# Designing a minibinder for a GreA/GreB domain protein

The target is transcription elongation factor GreA/GreB C-terminal domain-containing protein, from Spirochaetaceae.

Target sequence: MTTTKNIHLSPTDHQKLSGILKSMKAKGNLKALHLKTLMAELSEAVIVPEGHIPENIVGMGSTVEYFNPLSKTTEKARLVFPVEADAEKRNISVLAPLGAALIGESAGTKVQCQAPDTTWVVEIISVTHQAEN

Starting binder sequence: HLSAKESFEELLSVMKFMAFALGEKLAHELYNRFKGLSKKYADTLREIIRIHEGYFMVGEDFEESKEKIIKVLRKIVKEIN

The two are predicted to dock like this:
């Protein structure tokens, strides 16, 4: 059970994500393995002040450049909460299989995404934490 | 106006998602039919990719996404037969 991944979140983001997952669990909607894994990882998360997420670690609001082996492309996307998720805008929900796999991972890491009936791996190329324009 | 290489990579991506949706055996048969036809079915391949992105990036329901892809693939199988 020892993981190499520690999710880093601001106090506000940790409280928000925890609340979403607890609400889903209470409604019987926390059945997917990637969400159960995310909830377990969140319980061991490191709380950091806003802007103090380590440079190479994917956090909420990070822009992530990654290689997608399914499409054979290098893609750039922002990790967001579900309400802002939009594939055309390249906004990845932290609750989607890809988002849950990315959060807390380091640039340069090959990350395993779990889905029913299949497993695939993305490679994180870079992470950017810039404040938004 | 996809190049031949881009069409093959798009088809390969669809093949991996079809294995996810339909099981390996049926996906293998469809891949063999698709590898010569990807340009003809480009809009259908794009639709499958959009459904896949809805699941993996947005978190749309797994079973709903699977059923949408199966419906798209069944239309193709019917047209080929």
């Amino acid at each position: 059970m020892t993981t190499t991944k520690n999710i880093h979140l601001s106090p506000t983001d940790h409280q928000k994500l925890s609340g979403i997952l607890k609400s889903m669990k209470a409604k019987g909607n926390l059945k997917a393995l990637h969400l159960k894994t995310l909830m377990a990882e969140l319980s061991e998360a490191v709380i950091v002040p806003e802007g103090h997420i380590p440079e190479n670690i994917v956090g909420m609001g990070s822009t992530v450049e990654y290689f997608n082996p399914l499409s054979k492309t290098t893609e750039k996307a922002r990790l967001v909460f579900p309400v802002e998720a939009d594939a055309e805008k390249r906004n990845i929900s932290v609750l989607a299989p890809l988002g849950a796999a990315l959060i807390g991972e380091s640039a340069g890491t090959k990350v395993q995404c779990q889905a029913p009936d299949t497993t695939w791996v993305v490679e994180i190329i870079s992470v950017t934490h810039q404040a938004e324009n | 106006h996809l190049s031949a290489k881009e069409s093959f990579e798009e088809l390969l991506s669809v093949m991996k998602f079809m294995a996810f949706a339909l099981g390996e055996k049926l996906a293998h048969e469809l891949y063999n039919r698709f590898k010569g036809l990807s340009k003809k079915y480009a809009d259908t391949l794009r639709e499958i990719i959009r459904i896949h992105e809805g699941y993996f990036m947005v978190g749309e329901d797994f079973e709903e996404s699977k059923e949408k892809i199966i419906k798209v693939l069944r239309k193709i199988v019917k047209e080929i037969n």

All structures here, and the binding outcomes drawn from them, are computed rather than measured.

## The rim near target P116, L70 and T118

Round 1 makes F62H in helix 4 of the starting binder, the first template. The predicted outcome for engagement of the target is essentially no change. Histidine rests against target P116 as phenylalanine does, which suggests that either flat ring can cover this proline. The template keeps F62.

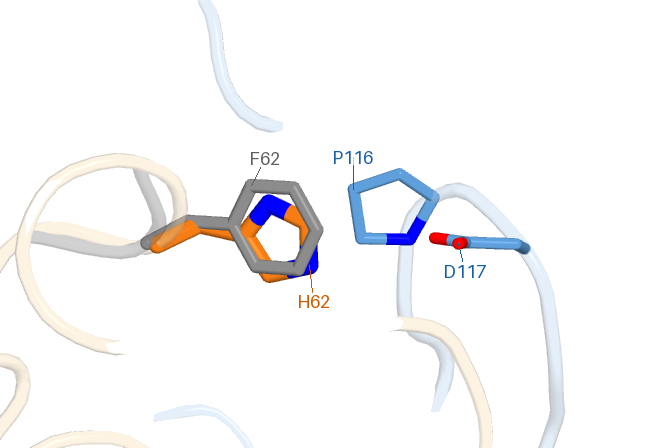
F62H beside target P116 and D117, with the old side chain gray, the new one orange and target residues blue. Each close-up shows one of several predicted models, with close polar atoms joined by dashes; the description keeps to bonds found in a majority of the models.

Under H52F in round 2, the modelled affinity hardly moves. Binder H52, in helix 3, has no consistent partner, whereas phenylalanine reaches target L70 and W120. These nonpolar contacts look suitable but bring no clear benefit, and H52 stays.

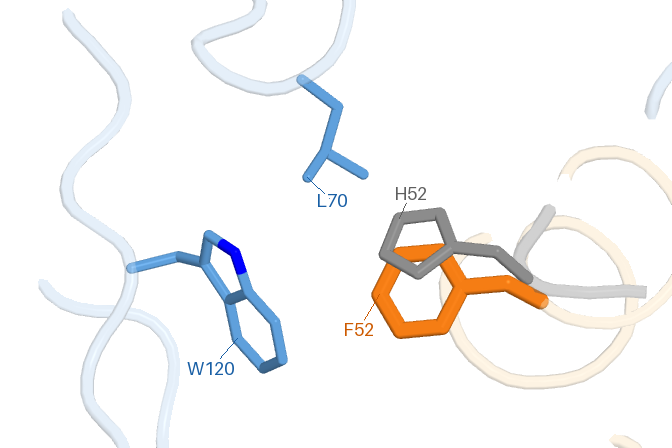
H52F with target L70 and W120.

Introducing H52M in round 3 leaves predicted affinity about the same. The flexible methionine only grazes target L70, and the salt bridge from binder K66 to target D117 disappears. Neither hydrophobic replacement at position 52 earns a place in the template.

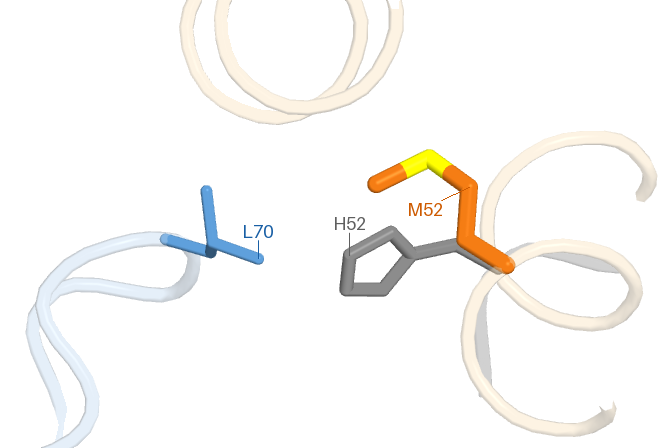
H52M with target L70.

Round 4 tests F20N in helix 2, and the computed outcome is little change. Phenylalanine lies against target T118, while the smaller, polar asparagine just brushes target D117. The binder shifts and its K66 salt bridge is lost, so neither original contact seems essential. The template is unchanged.

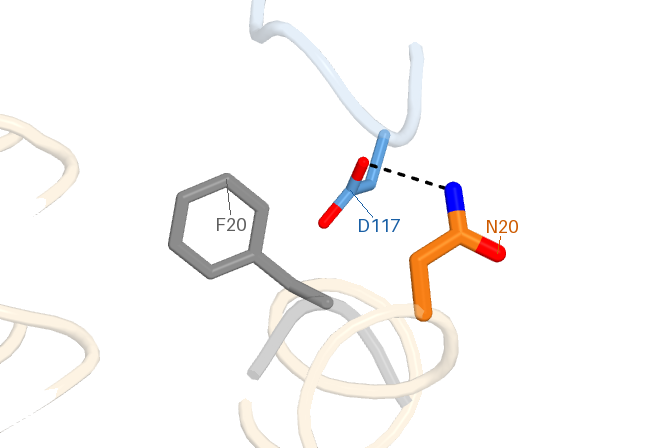
F20N near target D117, with the old binder laid onto the new pose.

## Helix 3 and the neighbouring helices

Under E9W, K16L, F56H and V58L in round 5, predicted affinity moves downward. The variant has no reliable placement on the target, leaving only the old contacts as a guide. In the template, E9 has no regular partner, K16 meets target L70, and V58 meets target D86 and A87. Binder F56 sits among target P97, A115 and W120 and forms a backbone hydrogen bond with target L98. A more polar histidine may suit that hydrophobic patch poorly, but its effect is not isolated. All four substitutions are dropped.

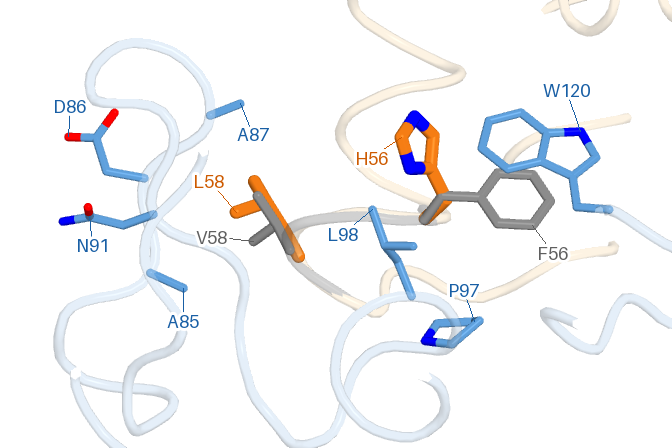
F56H and V58L with target D86, A87, P97, L98 and W120.

Introducing L12A, E53L, Y55E and F56Y in round 6 greatly decreases predicted affinity, and no dependable complex emerges. In the template, L12 makes no lasting target contact and E53 skims target A87, while Y55 and F56 both cover target P97 and A115. Adding a charge and a hydroxyl over that nonpolar surface is a plausible cause, though the other substitutions may contribute. None is kept.

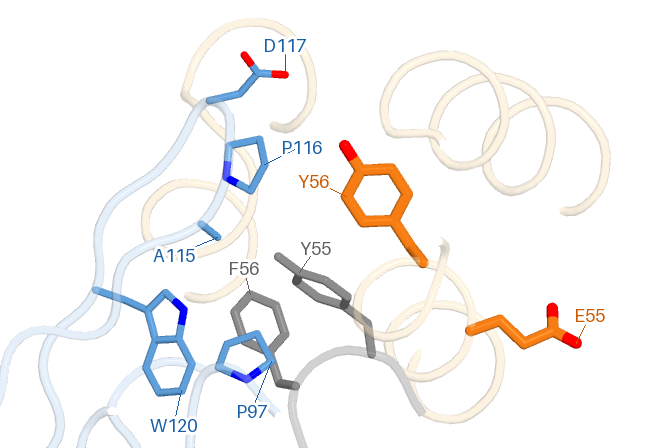
F56Y and Y55E laid onto the earlier pose, near target P97, A115 and W120.

Round 7 makes V14S in helix 1, and the predicted outcome for engagement is an improvement. Neither valine nor serine consistently touches the target, so direct contacts do not explain the gain. The binder does shift, perhaps because the smaller side chain alters how its helices settle. V14S enters the template.

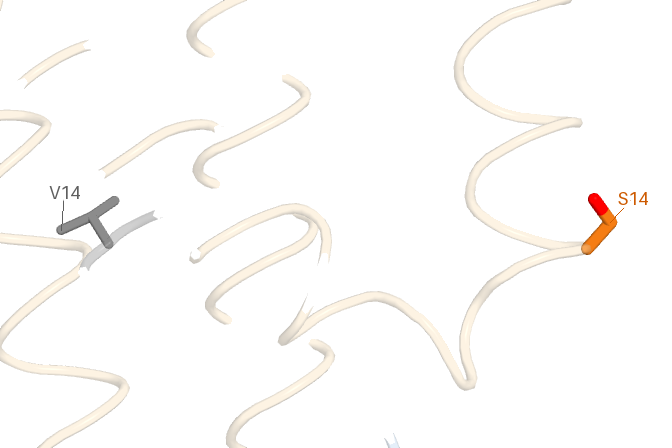
V14S, with the old binder laid onto the new pose and no target residue close enough to draw.

Under Y55F in round 8, computed affinity stays roughly level. Phenylalanine lacks the tyrosine hydroxyl yet preserves the contacts with target P97 and A115, suggesting that the ring does the useful work. The template retains Y55.

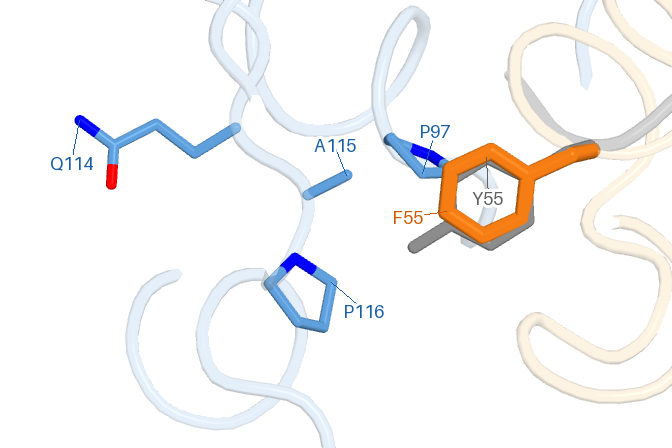
Y55F with target P97, Q114, A115 and P116.

Introducing F20Y in round 9 decreases predicted affinity. In the current template, F20 makes a backbone hydrogen bond to target D117. Tyrosine holds no stable contact, and binder Y55 also loses target A115. Since asparagine is tolerated in the starting design, polarity alone is an unlikely explanation; the longer, hydroxyl-bearing ring may disturb how the binder sits. F20 stays.

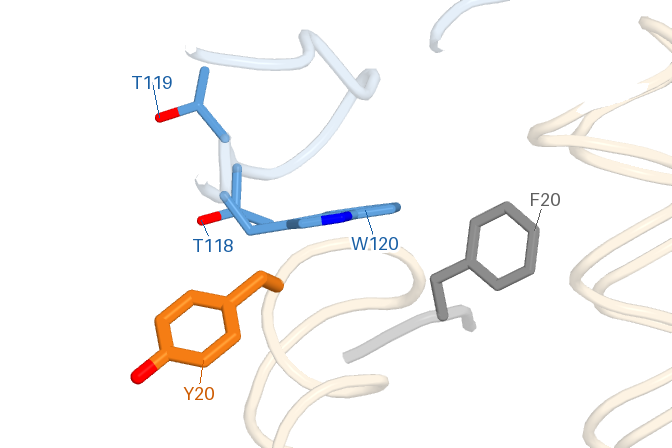
F20Y near target T118, T119 and W120, with the old binder laid onto the new pose.

Round 10 combines A19L, E24Q, M57Q and F62M, and the modelled outcome is a large loss. The variant cannot be placed with confidence. In the template, A19 grazes target D117, E24 hydrogen bonds to target T118, and F62 leans on target P116 and D117. Binder M57 nestles against target A87, R90 and I92, with a backbone hydrogen bond to target S93. Glutamine's polar amide may fit poorly there, but the four effects cannot be separated. The set is discarded.

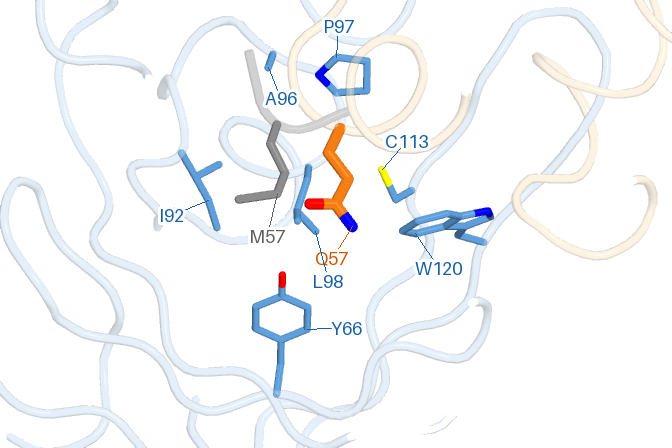
M57Q laid onto the earlier pose, with target residues including I92, P97, L98 and W120.

Under E53M in round 11, predicted affinity falls steeply. Binder E53, in helix 3, now forms a salt bridge with target R90, despite lying near the like charge of target E75. Neutral methionine can make no such bridge, and the variant has no well-defined binding position. The attraction probably outweighs the nearby repulsion, and E53 is retained.

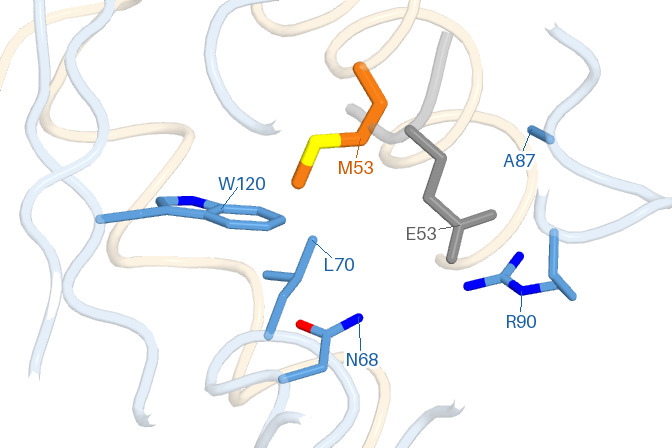
E53M laid onto the earlier pose, with target N68, L70, A87, R90 and W120.

Introducing A27S in round 12 lowers computed affinity. The alanine methyl group in helix 2 touches target L70, whereas serine maintains no contact. A hydroxyl is probably a poorer neighbour for the leucine, so even this small nonpolar contact may matter. The template keeps A27.

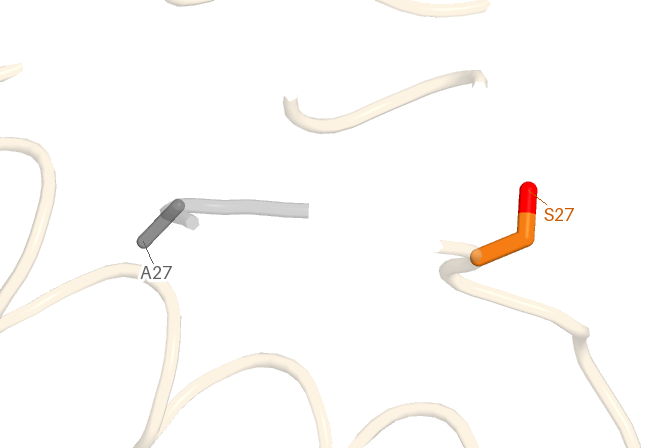
A27S, with the old binder laid onto the new pose and no target residue near enough to show.

Round 13 tests Y55E alone, and the predicted outcome for engagement is a loss. Glutamate gives up the contacts with target P97 and A115, and the binder adopts a different pose. A carboxylate favors water and presumably cannot replace a ring on this nonpolar surface. Y55 remains.

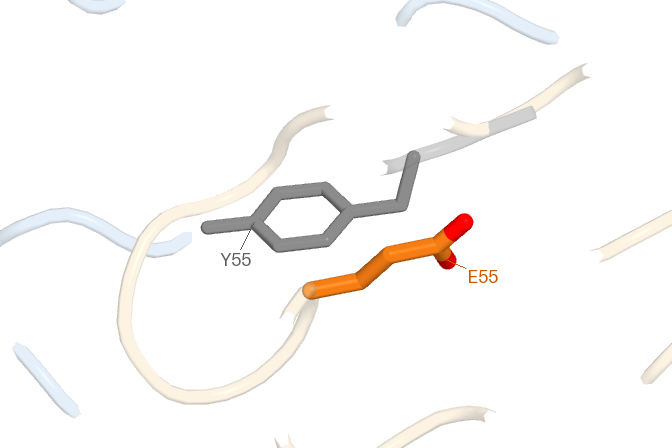
Y55E, with the old binder laid onto the new pose and no target residue within drawing range.

## Helix 2 and the preceding loop

Under E24A in round 14, predicted affinity moves sharply upward. Glutamate lies against target T118 and hydrogen bonds to it, while alanine only brushes target L70. Around it, however, binder A19 gains target T118, binder K25 gains target L70, and binder E29 forms a salt bridge with target K72. Binder F56 loses contact with target P97 and C113. Removing the long, charged side chain seems to let helix 2 settle more favorably, even at the cost of a hydrogen bond. E24A joins V14S in the template.

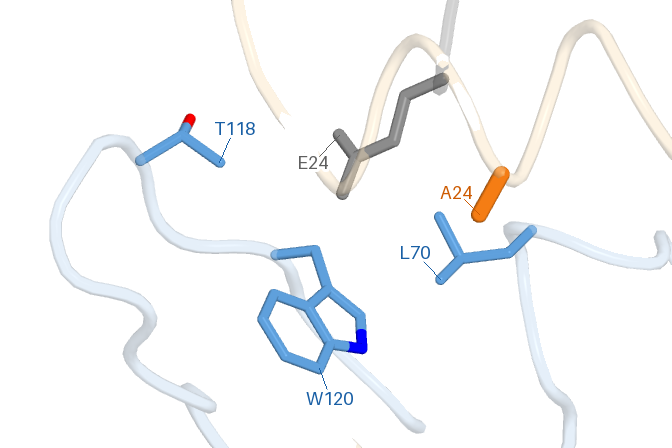
E24A with target L70, T118 and W120.

Introducing A19S in round 15 increases modelled affinity. Both alanine and serine at this loop position rest on target T118, so the contacts leave the gain unexplained. A small polar side chain may simply suit this polar target loop. A19S is carried forward.

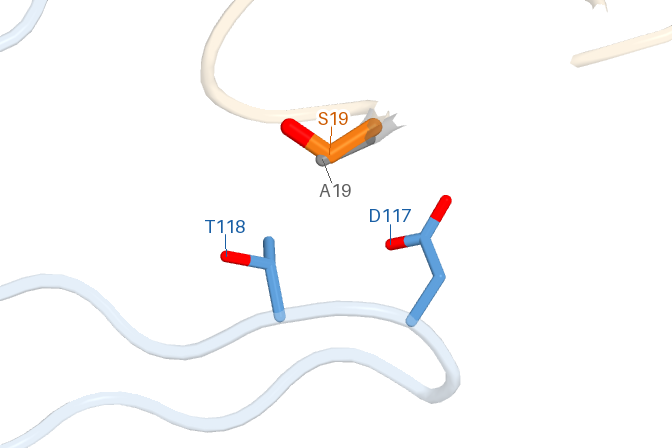
A19S with target D117 and T118.

## The surface around target P97, A87 and L70

Round 16 makes Y55A, and the computed outcome is a loss. Alanine only skims target A96 and P97, where tyrosine covers target P97 and A115. Binder F62 takes up those two contacts but leaves target D117, and binder A24 loses target L70. The rearrangement apparently cannot make up for the missing ring, and Y55 stays.

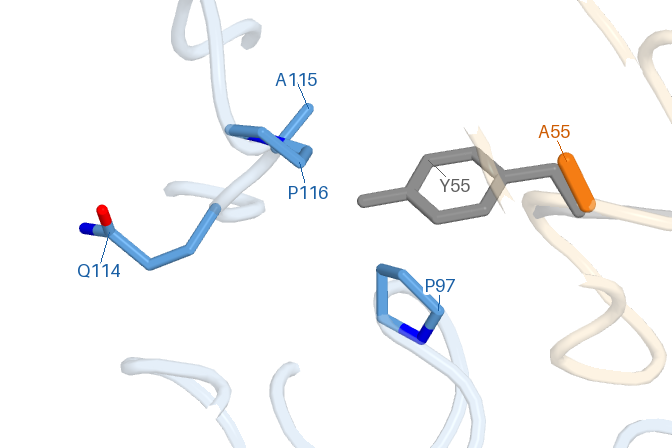
Y55A with target P97, Q114, A115 and P116.

Under V58Y in round 17, predicted affinity declines. Tyrosine keeps valine's contacts with target D86 and A87 and adds target N91 and I92. Binder A21 also gains target W120, and binder F56 gains target P97 and L98. Against this, the salt bridge from binder E53 to target R90 breaks, while binder A24 and Y55 lose target L70 and A115, respectively. The bulky ring seems to displace interactions worth more than those it adds. V58 is retained.

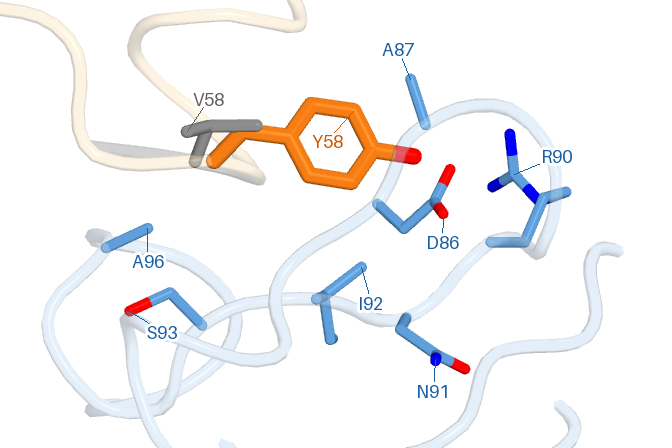
V58Y with target D86, A87, R90, N91 and I92.

Introducing F20E, E29R, Y55L and M57R in round 18 greatly decreases predicted affinity, leaving no trustworthy model of the complex. The template's contacts suggest several charge conflicts: F20E brings an acid near target D117, E29R a base near target K72, and M57R a base near target R90. Y55L also removes the ring over target P97. No single cause is isolated, and the template stands.

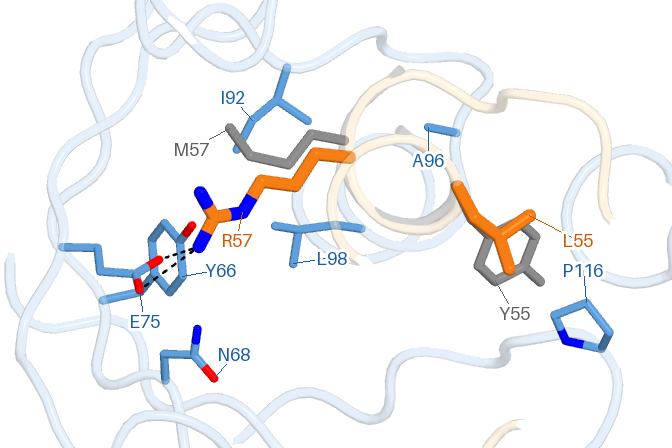
M57R and Y55L with target residues including E75, I92, L98 and P116.

Round 19 combines F20I, A24S, K25A and S38D, and the predicted outcome for engagement is an improvement. Binder I20 preserves the hydrogen bond to target D117, a backbone interaction that needs no aromatic ring. Binder S24 touches target L70 more lightly than alanine does, while binder A25 keeps lysine's contact with that leucine without its charge. Binder loop position 38 has no regular partner before or after. Elsewhere, binder S19 gains target D117, binder A21 gains target W120, and binder F56 trades target L70 for P97. The benefit belongs to the group, and all four substitutions are kept.

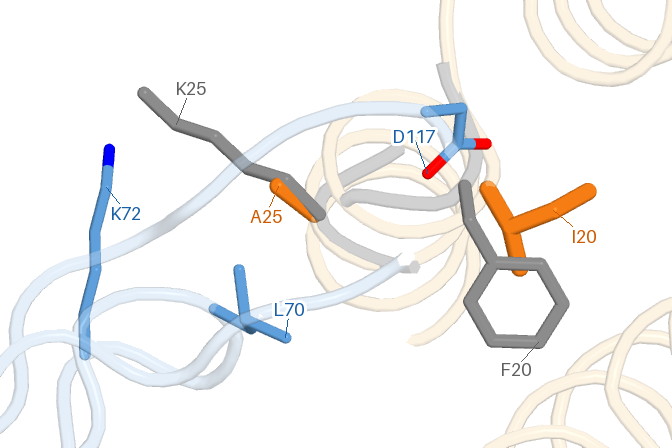
K25A and F20I with target L70, K72 and D117.

## The whole interface

The best design carries V14S, A19S, F20I, A24S, K25A and S38D, with position 24 passing from glutamate through alanine to serine. It is predicted to bind far better than the starting design, through a confidently modelled interface.

Final binder sequence: HLSAKESFEELLSSMKFMSIALGSALAHELYNRFKGLDKKYADTLREIIRIHEGYFMVGEDFEESKEKIIKVLRKIVKEIN

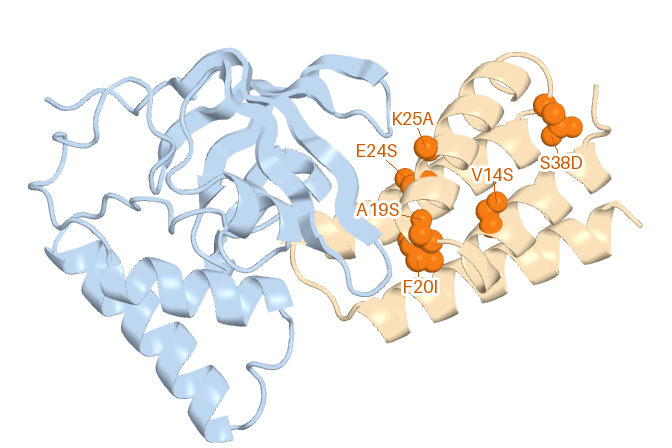
The final complex, with the target pale blue, the binder pale orange and side chains that differ from the start as orange spheres.

The predictions favor a hydrophobic centre on binder helix 3. Position 55 needs an aromatic ring over target P97 and A115, with tyrosine and phenylalanine serving about equally. Binder F56 covers target P97, L98 and W120, and binder M57 covers target A87, R90 and I92. Both also form backbone hydrogen bonds, although neither is substituted alone. Compact valine suits position 58, and an acid at 53 pairs with target R90.

Around this centre, the predictions favor small, uncharged binder residues at 19, 24 and 27, facing target L70 and the D117–T118 loop. The best design also has alanine at 21 and 25, isoleucine at 20, a ring at 62 against target P116, and salt bridges from binder E29 and R50 to target K72 and E88. Serine at 14 helps without a direct contact.

The changes to avoid, by these predictions, are removing the charge at binder position 53, replacing the ring at 55 with alanine or glutamate, and placing tyrosine at 20 or 58 or serine at 27. More polar residues at 56 and 57 are also suspect, though that evidence comes only from combined substitutions.